The starting design was a 124-residue nanobody modelled against a loop of its target, the Stc1 domain, with CDR2 also reaching the flanking helices.

Target sequence: METKTCEICGKTLPLSAFSKSYKWRCKECVARQTKEKRNGTAATTHKPIDWEQRRYEIAKAAMVGQLASPVVEGIDPNPSMPDVCKWSVMFADALINELKKHDNG

Starting nanobody: QVQLVESGGGSVQAGGSLRLSCAASGSVSSIYLMAWFRQAPGKGREGVAVIDRFARYADAVKGRFTISQDNAKNTLYLQMNSLKPEDTAMYYCAAIDVSNSYRRDYKVEDFDYWGQGTQVTVSS

Modelled complex:
């Protein structure tokens, strides 16, 4: 049985768990979203912030953006891969620290 | 309105090391990008190293040279190790003004500020 990853919950599930109409959202997530719209209520439950997942996503985005460095004739425009990776994680840590200040203040 | 002054040049034997410094003064907040260039006798100026968030190098110096900067002192450095006779050149510090930061590709001609240069001579 082939599997897909739901774009909403992130679970890897059999194809049978996915609607033909919503190819990238599992049936459970679609049903939950429909129920929330029908009830007209905002979810009052606050799930904890997954800072490790945010760190990963910020570092990935920062790494993609770092390829836009200015080019100087005669100098290799490509930084070392260890430097790119190190800087991307440092960027994510710094941004998360600033976000936590706003969240607490 | 930026002034750049290089220092640290000299004569060394092959395999030796030198550390160049470039002190920036004046309107230093207007500096967008700093780099090292060099010019051997009878040749044009060529890029050696540039630093923004990352250090990047000409192929001929990778693994031997390290560019760095000290923002508190507005100073750019070039640590040169394992020097070879072909590294003999006048070394220049150069900078791009923020008014020219819209470009993505910079040639020698595009650099706004230059130091006087410091001579590096490597004997075999």
């Amino acid at each position: 049985m082939e599997t897909k990853t739901c774009e909403i919950c992130g679970k890897t599930l059999p194809l049978s768990a996915f609607s033909k109409s919503y190819k990238w959202r599992c049936k459970e997530c679609v049903a939950r979203q429909t129920k929330e719209k029908r009830n007209g209520t905002a979810a009052t439950t606050h799930k904890p912030i997954d800072w490790e997942q945010r760190r990963y996503e910020i570092a990935k985005a920062a790494m993609v953006g770092q390829l836009a460095s200015p080019v100087v004739e005669g100098i290799d425009p490509n930084p070392s891969m260890p430097d790119v990776c190190k800087w991307s994680v440092m960027f994510a840590d710094a941004l998360i620290n600033e976000l936590k200040k706003h969240d607490n203040g | 309105q930026v002034q750049l002054v290089e220092s640290g040049g000299g004569s060394v034997q092959a395999g030796g090391s030198l550390r160049l410094s470039c002190a920036a003064s004046g309107s230093v907040s207007s500096i967008y990008l700093m780099a090292w260039f060099r010019q051997a006798p009878g040749k044009g100026r060529e890029g050696v190293a540039v630093i923004d968030r990352f250090a990047r190098y000409a192929d001929a110096v990778k693994g031997r040279f390290t560019i760095s900067q000290d923002n508190a002192k507005n100073t750019l450095y070039l640590q040169m190790n394992s020097l070879k006779p072909e590294d003999t050149a006048m070394y220049y510090c150069a900078a791009i003004d923020v008014s020219n930061s819209y470009r993505r590709d910079y040639k020698v001609e595009d650099f706004d500020y230059w130091g006087q240069g410091t001579q590096v001579t490597v004997s075999s």

All structures were predictions, and the outcomes were computed from their interfaces rather than measured. Numbering is sequential along each chain, and residues belong to the binder unless marked as the target's.

In CDR3, R104 and Y106 made backbone hydrogen bonds to the target's V71–E73 stretch. In CDR2, Y57 paired likewise with target D76, while R53 and F54 lay against target W87. Each round modified the reference, the best design up to that point.

The first round's mutant, R53K/D105Y, was predicted to preserve binding. Lysine lay against target W87 as arginine had. Y105 rested on target V71 and E73, where aspartate had only grazed the valine, but K107 lost its contact with target E73. These changes may have offset each other, and neither replacement was kept.

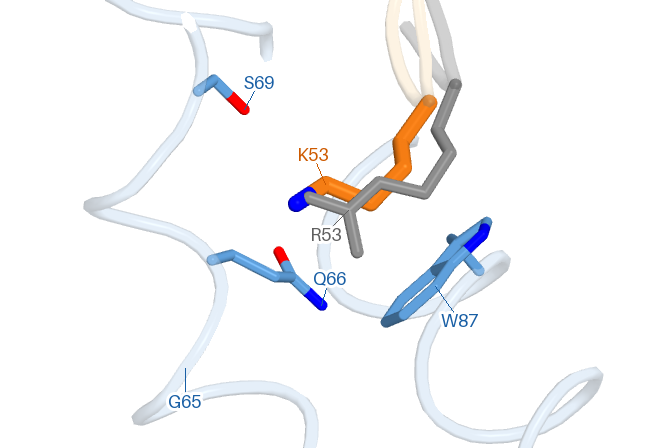
R53K beside target Q66 and W87, with the old side chain gray, the new one orange and target residues blue. In every panel, a dashed line is a polar contact in that particular model; a bond that most other predictions lack is treated as absent in the text.

R53V/F54N was predicted to benefit binding and became the reference. Valine extended the contact at position 53 from target W87 alone to target Q66 and F91 as well. Asparagine gave up the ring's contacts with target D83, V84 and W87, but stayed against target P79 and hydrogen-bonded to target Q66. A compact hydrophobic group beside a small polar one apparently suited this surface, although their contributions were not separated.

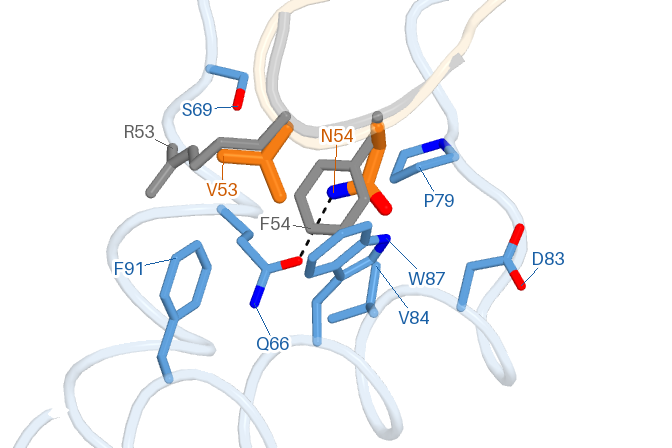
R53V/F54N among target Q66, P79, W87 and F91.

With N54F/D105E, predicted affinity worsened. Restoring phenylalanine removed the amide that bonded to target Q66, while glutamate lengthened a residue that scarcely reached target V71. The variant could not be placed reliably, so its new contacts were unknown.

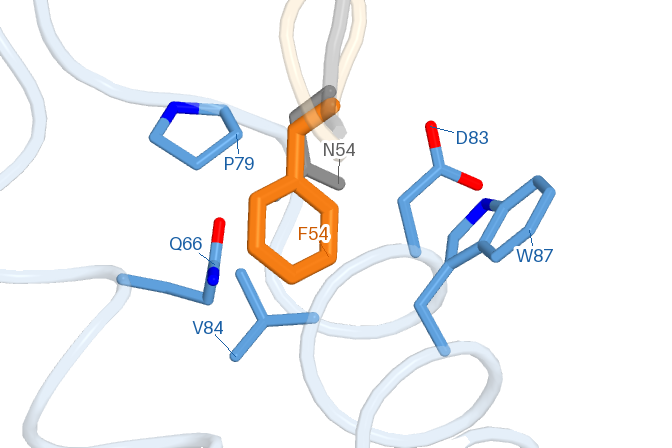
N54F near target Q66, P79 and W87.

Variant N54Y/K107R was computed to lower affinity and gave no dependable binding geometry. Arginine conserved the charge beside target E73, which cast more suspicion on the exchange of the hydrogen-bonding N54 for a bulky ring.

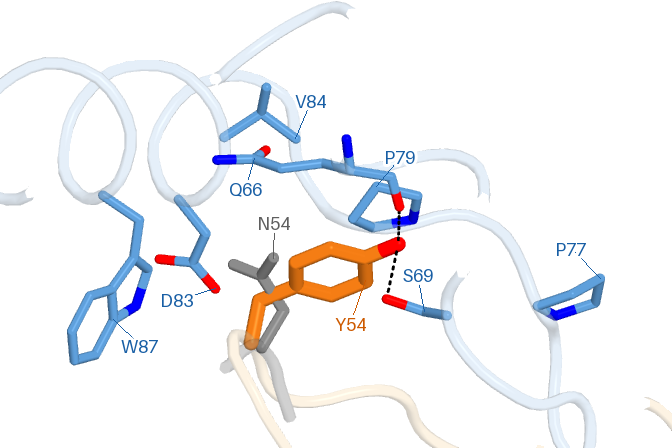
N54Y with target Q66, P79, D83 and W87.

Incorporating N54F/V108P reduced expected affinity and left the pose uncertain. V108 had only brushed target E73, though proline could have constrained CDR3. Three different pairs with an aromatic residue at 54 had now lost ground, suggesting that asparagine was preferred there alongside V53.

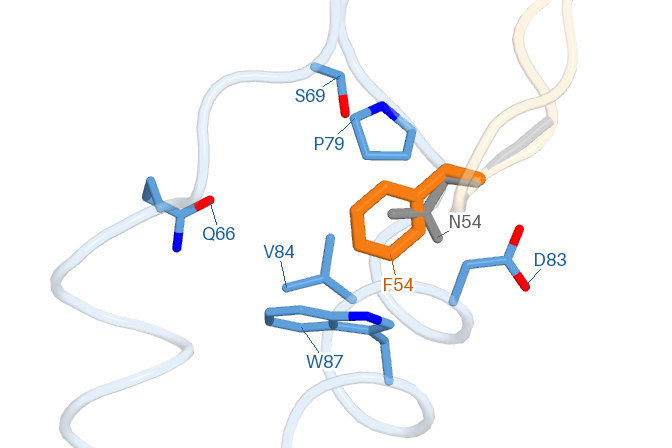
N54F beside target Q66, V84 and W87.

Swapping in Y32F/Y57T left a weaker predicted binder, with no trustworthy placement. Y32, in CDR1, had rested on target P70, and phenylalanine retained its ring. Y57 had bonded to target D76 through its backbone, which threonine could in principle also do, so the earlier contacts did not explain the loss.

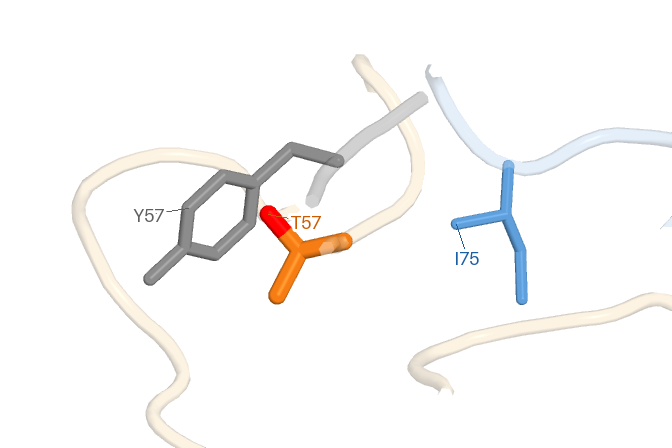
Y57T next to target I75.

In mutant Y32I/V50L, modelled binding was preserved. Isoleucine lost the contact with target P70, while leucine covered target V72 and I75 as valine had, consistent with a hydrophobic patch that tolerated a larger aliphatic group. R56 shifted its hydrogen bonding from the backbone of target P70 to those of target Q66 and P77. The reference was unchanged.

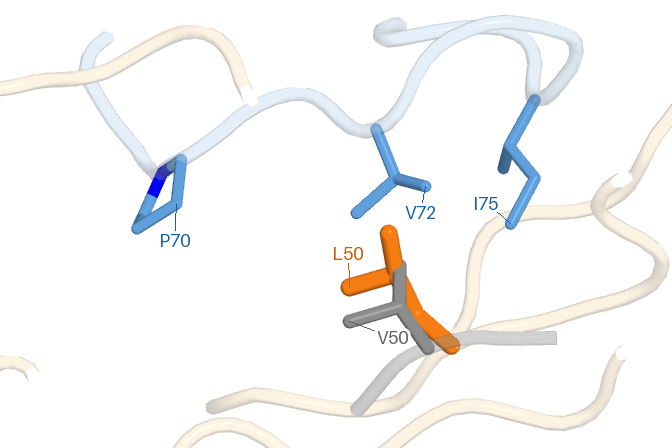
V50L with target P70, V72 and I75.

V53K/R56D was predicted to be strongly detrimental relative to the reference. It put a charge where valine had met target Q66, W87 and F91, and replaced an arginine lying along target P77 and P79 with a short acid. Either change could have spoiled the packing, but no reliable pose emerged to distinguish them.

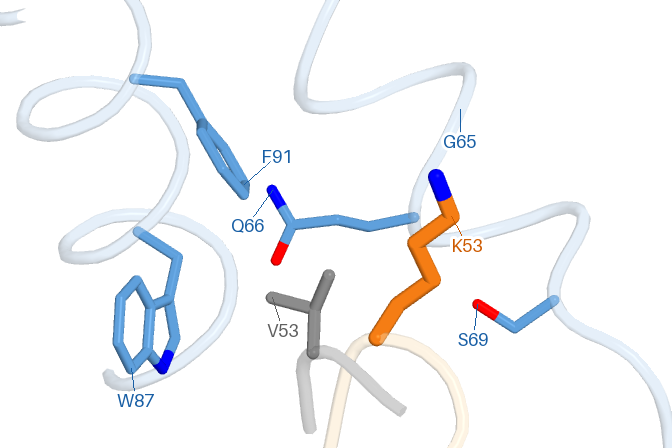
V53K, overlaid on the reference pose, near target Q66, W87 and F91.

For Y57W/D105Y, computed affinity worsened and the binding geometry was unresolved. D105Y had appeared in the neutral first round, so the larger ring at 57 was the likelier cause, perhaps by disturbing the backbone pairing with target D76.

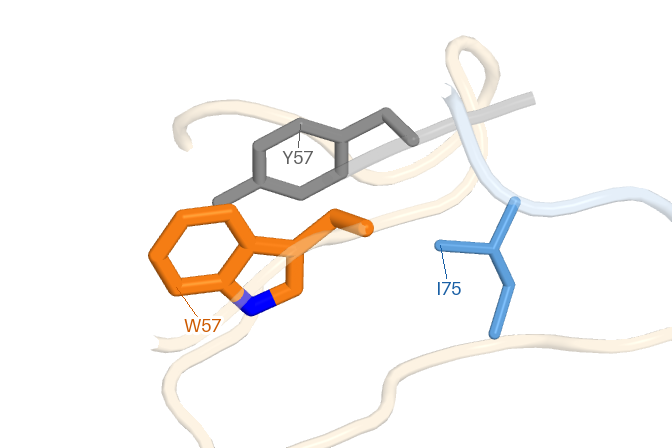
Y57W beside target I75.

Variant Y32A/R56T was predicted to be affinity-lowering, and its contacts could not be established. Both replacements shortened residues that had reached target P70. Since the Y32 contact had been lost before without evident cost, threonine's limited reach along target P77 and P79 seemed the more plausible explanation.

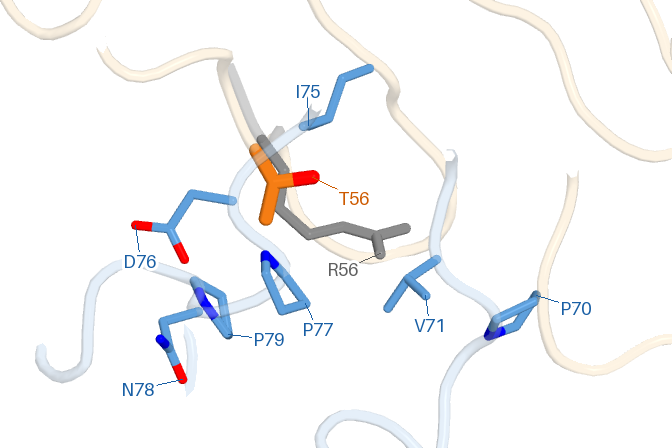
R56T among target P70, P77 and P79.

Incorporating R56H/Y57L sharply reduced modelled affinity. These neighbours had held the target loop together, R56 at target P70, P77 and P79 and Y57 at target D76. Altering both may have loosened that hold, although the variant could not be positioned with confidence.

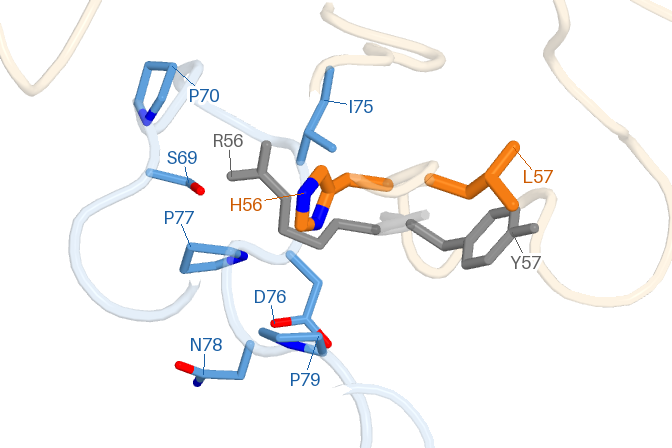
R56H/Y57L with target P70, D76, P77 and P79.

Swapping in Y57V/R104W was expected to give a much weaker binder, and no credible pose was found. The original residues had made main-chain hydrogen bonds to target D76 and V71, respectively. Such bonds require no particular side chain, but a branched valine or bulky tryptophan might have disturbed the conformation that supported them.

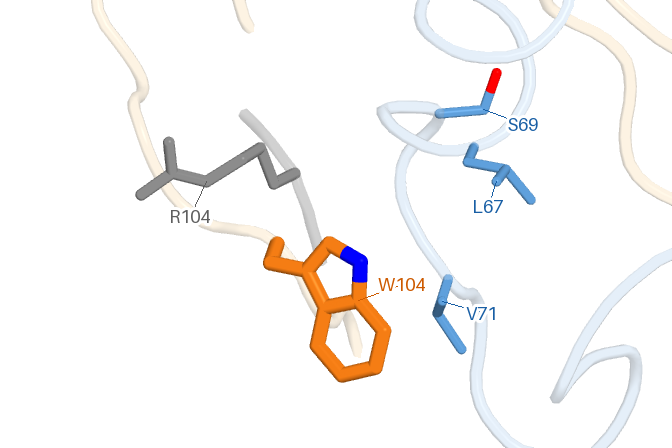
R104W near target L67, S69 and V71.

Mutant R56F/A58V showed greatly diminished predicted binding and no settled placement. Phenylalanine could not reproduce arginine's hydrogen bond to target P70, and valine added bulk where alanine had just skimmed target G74, I75 and D76. Crowding at 58 was possible, so the result did not rule out a ring at 56.

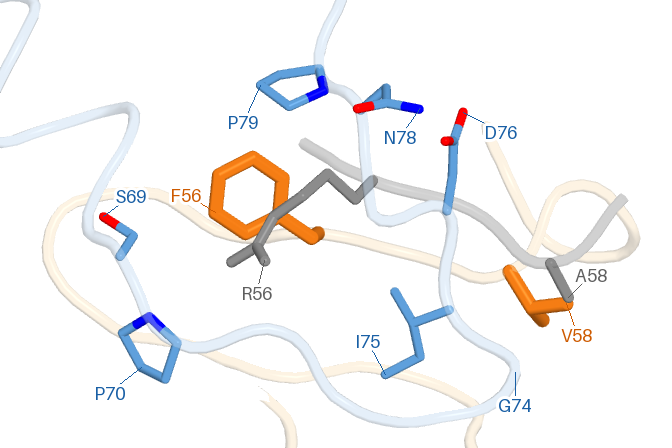
R56F/A58V beside target P70, G74, I75 and D76.

Y32S/D105G was computed to be neutral for binding and was not carried forward. Serine made no consistent contact in place of tyrosine's with target P70, and glycine remained at the fringe of target P70 and V71. Neither original side chain therefore appeared essential.

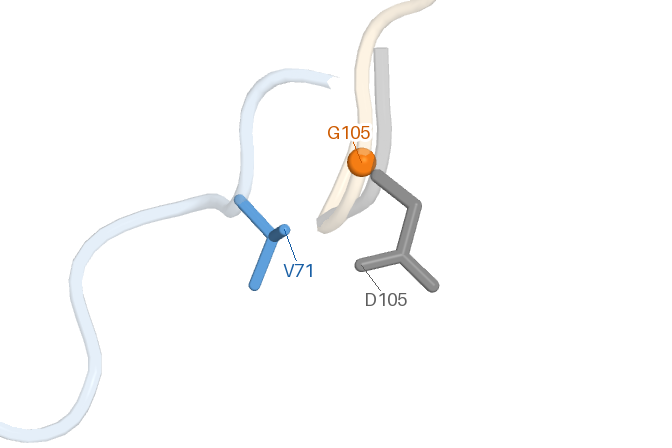
D105G next to target V71.

With V50M/R56Y, predicted affinity improved, and the pair entered the reference. Methionine kept the contacts with target V72 and I75 using a longer, more flexible chain. Tyrosine lost the hydrogen bond to target P70 but added target N78 to the contacts with target P77 and P79. Aromatic rings often stack well on proline, which may have helped, though the gain could not be assigned to either replacement alone.

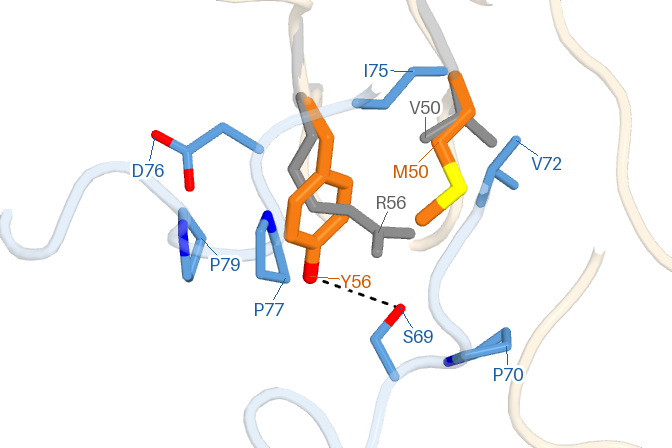
V50M/R56Y with target V72, I75, P77 and P79.

Variant V53I/Y56R was modelled as affinity-lowering. Isoleucine touched the same target residues as valine, while arginine gave up target N78 and hydrogen-bonded to the backbones of target Q66 and P77. Extra hydrogen bonds thus did not ensure a better design. Tyrosine's packing may have been worth more, or isoleucine may have fitted less well.

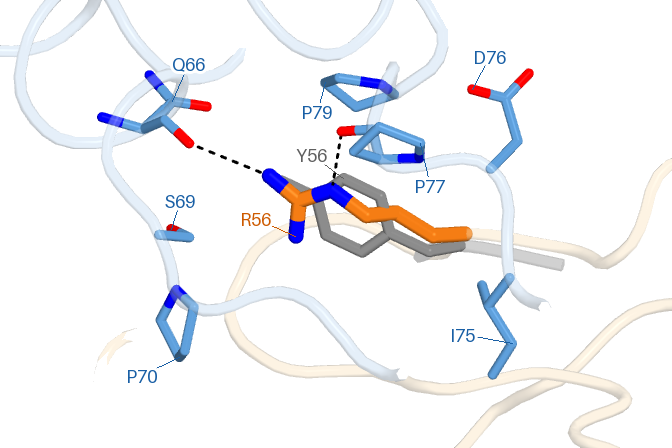
Y56R among target Q66, P77 and P79.

Incorporating D52E/V53F greatly reduced predicted affinity, leaving no dependable pose. Both side chains grew, one at the hydrogen bond to target S69 and the other against target Q66, W87 and F91. Overfilling this part of the interface was a reasonable inference.

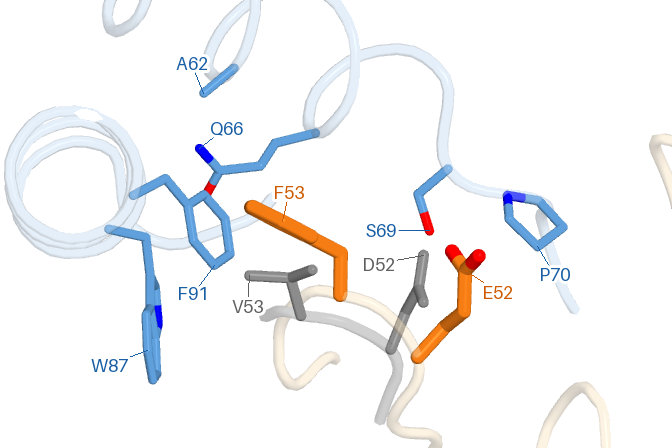
D52E/V53F, overlaid on the reference pose, with target S69, W87 and F91.

Swapping in V53A/Y57S left a far weaker predicted binder whose placement was uncertain. Alanine offered less hydrophobic surface to target W87 and F91, and serine removed a ring that may have steadied the backbone beside target D76.

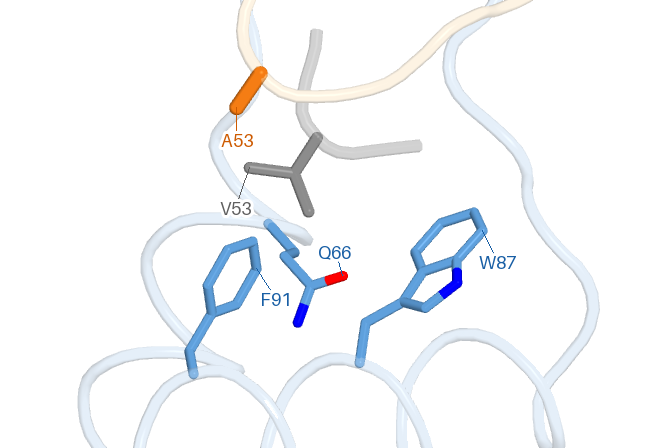
V53A near target Q66, W87 and F91.

In mutant D52N/R104E, computed binding was enhanced, and both replacements were kept. Asparagine retained the hydrogen bond to target S69 without a charge, possibly making it easier to bury. Glutamate preserved the backbone pairing with target V71 but lost a hydrogen bond that R104 had made in the reference to the backbone of target A68. The contacts alone did not account for the gain.

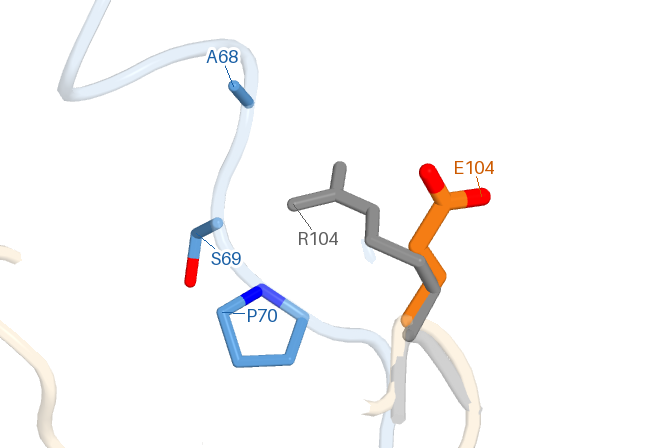
R104E beside target A68, S69 and P70.

The best design overall carried V50M/D52N/R53V/F54N/R56Y/R104E. It was predicted to bind far better than the starting nanobody, with moderate confidence in the modelled interface.

Final sequence: QVQLVESGGGSVQAGGSLRLSCAASGSVSSIYLMAWFRQAPGKGREGVAMINVNAYYADAVKGRFTISQDNAKNTLYLQMNSLKPEDTAMYYCAAIDVSNSYREDYKVEDFDYWGQGTQVTVSS

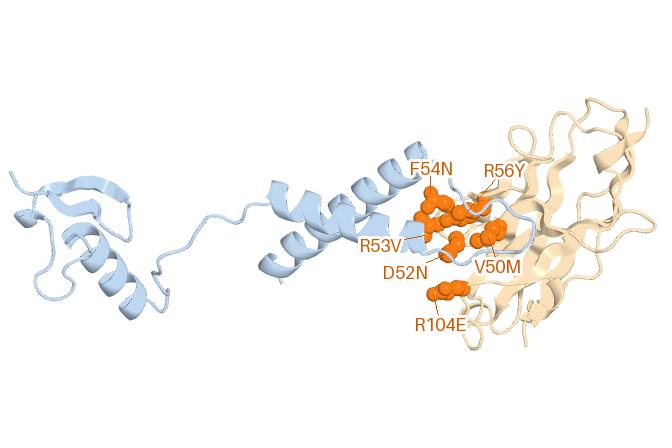
The final complex, with the target pale blue, the binder pale orange and side chains that differ from the start as orange spheres.

Taken together, the predictions favored a binder that paired its backbone with the target loop through positions 57, 104 and 106 and fitted CDR2 side chains closely around it. They favored aliphatic packing at 50 against target V72 and I75, a compact valine at 53 against target W87 and F91, small amides at 52 and 54 for target S69 and Q66, and tyrosine at 56 along target P77–P79. Positions 32 and 105 appeared more permissive. The predictions disfavored aromatic residues at 54 alongside V53, shrinking or enlarging that valine, short polar residues at 56, and every pair that replaced Y57. Because all replacements were made in pairs, these preferences for individual positions remained inferences.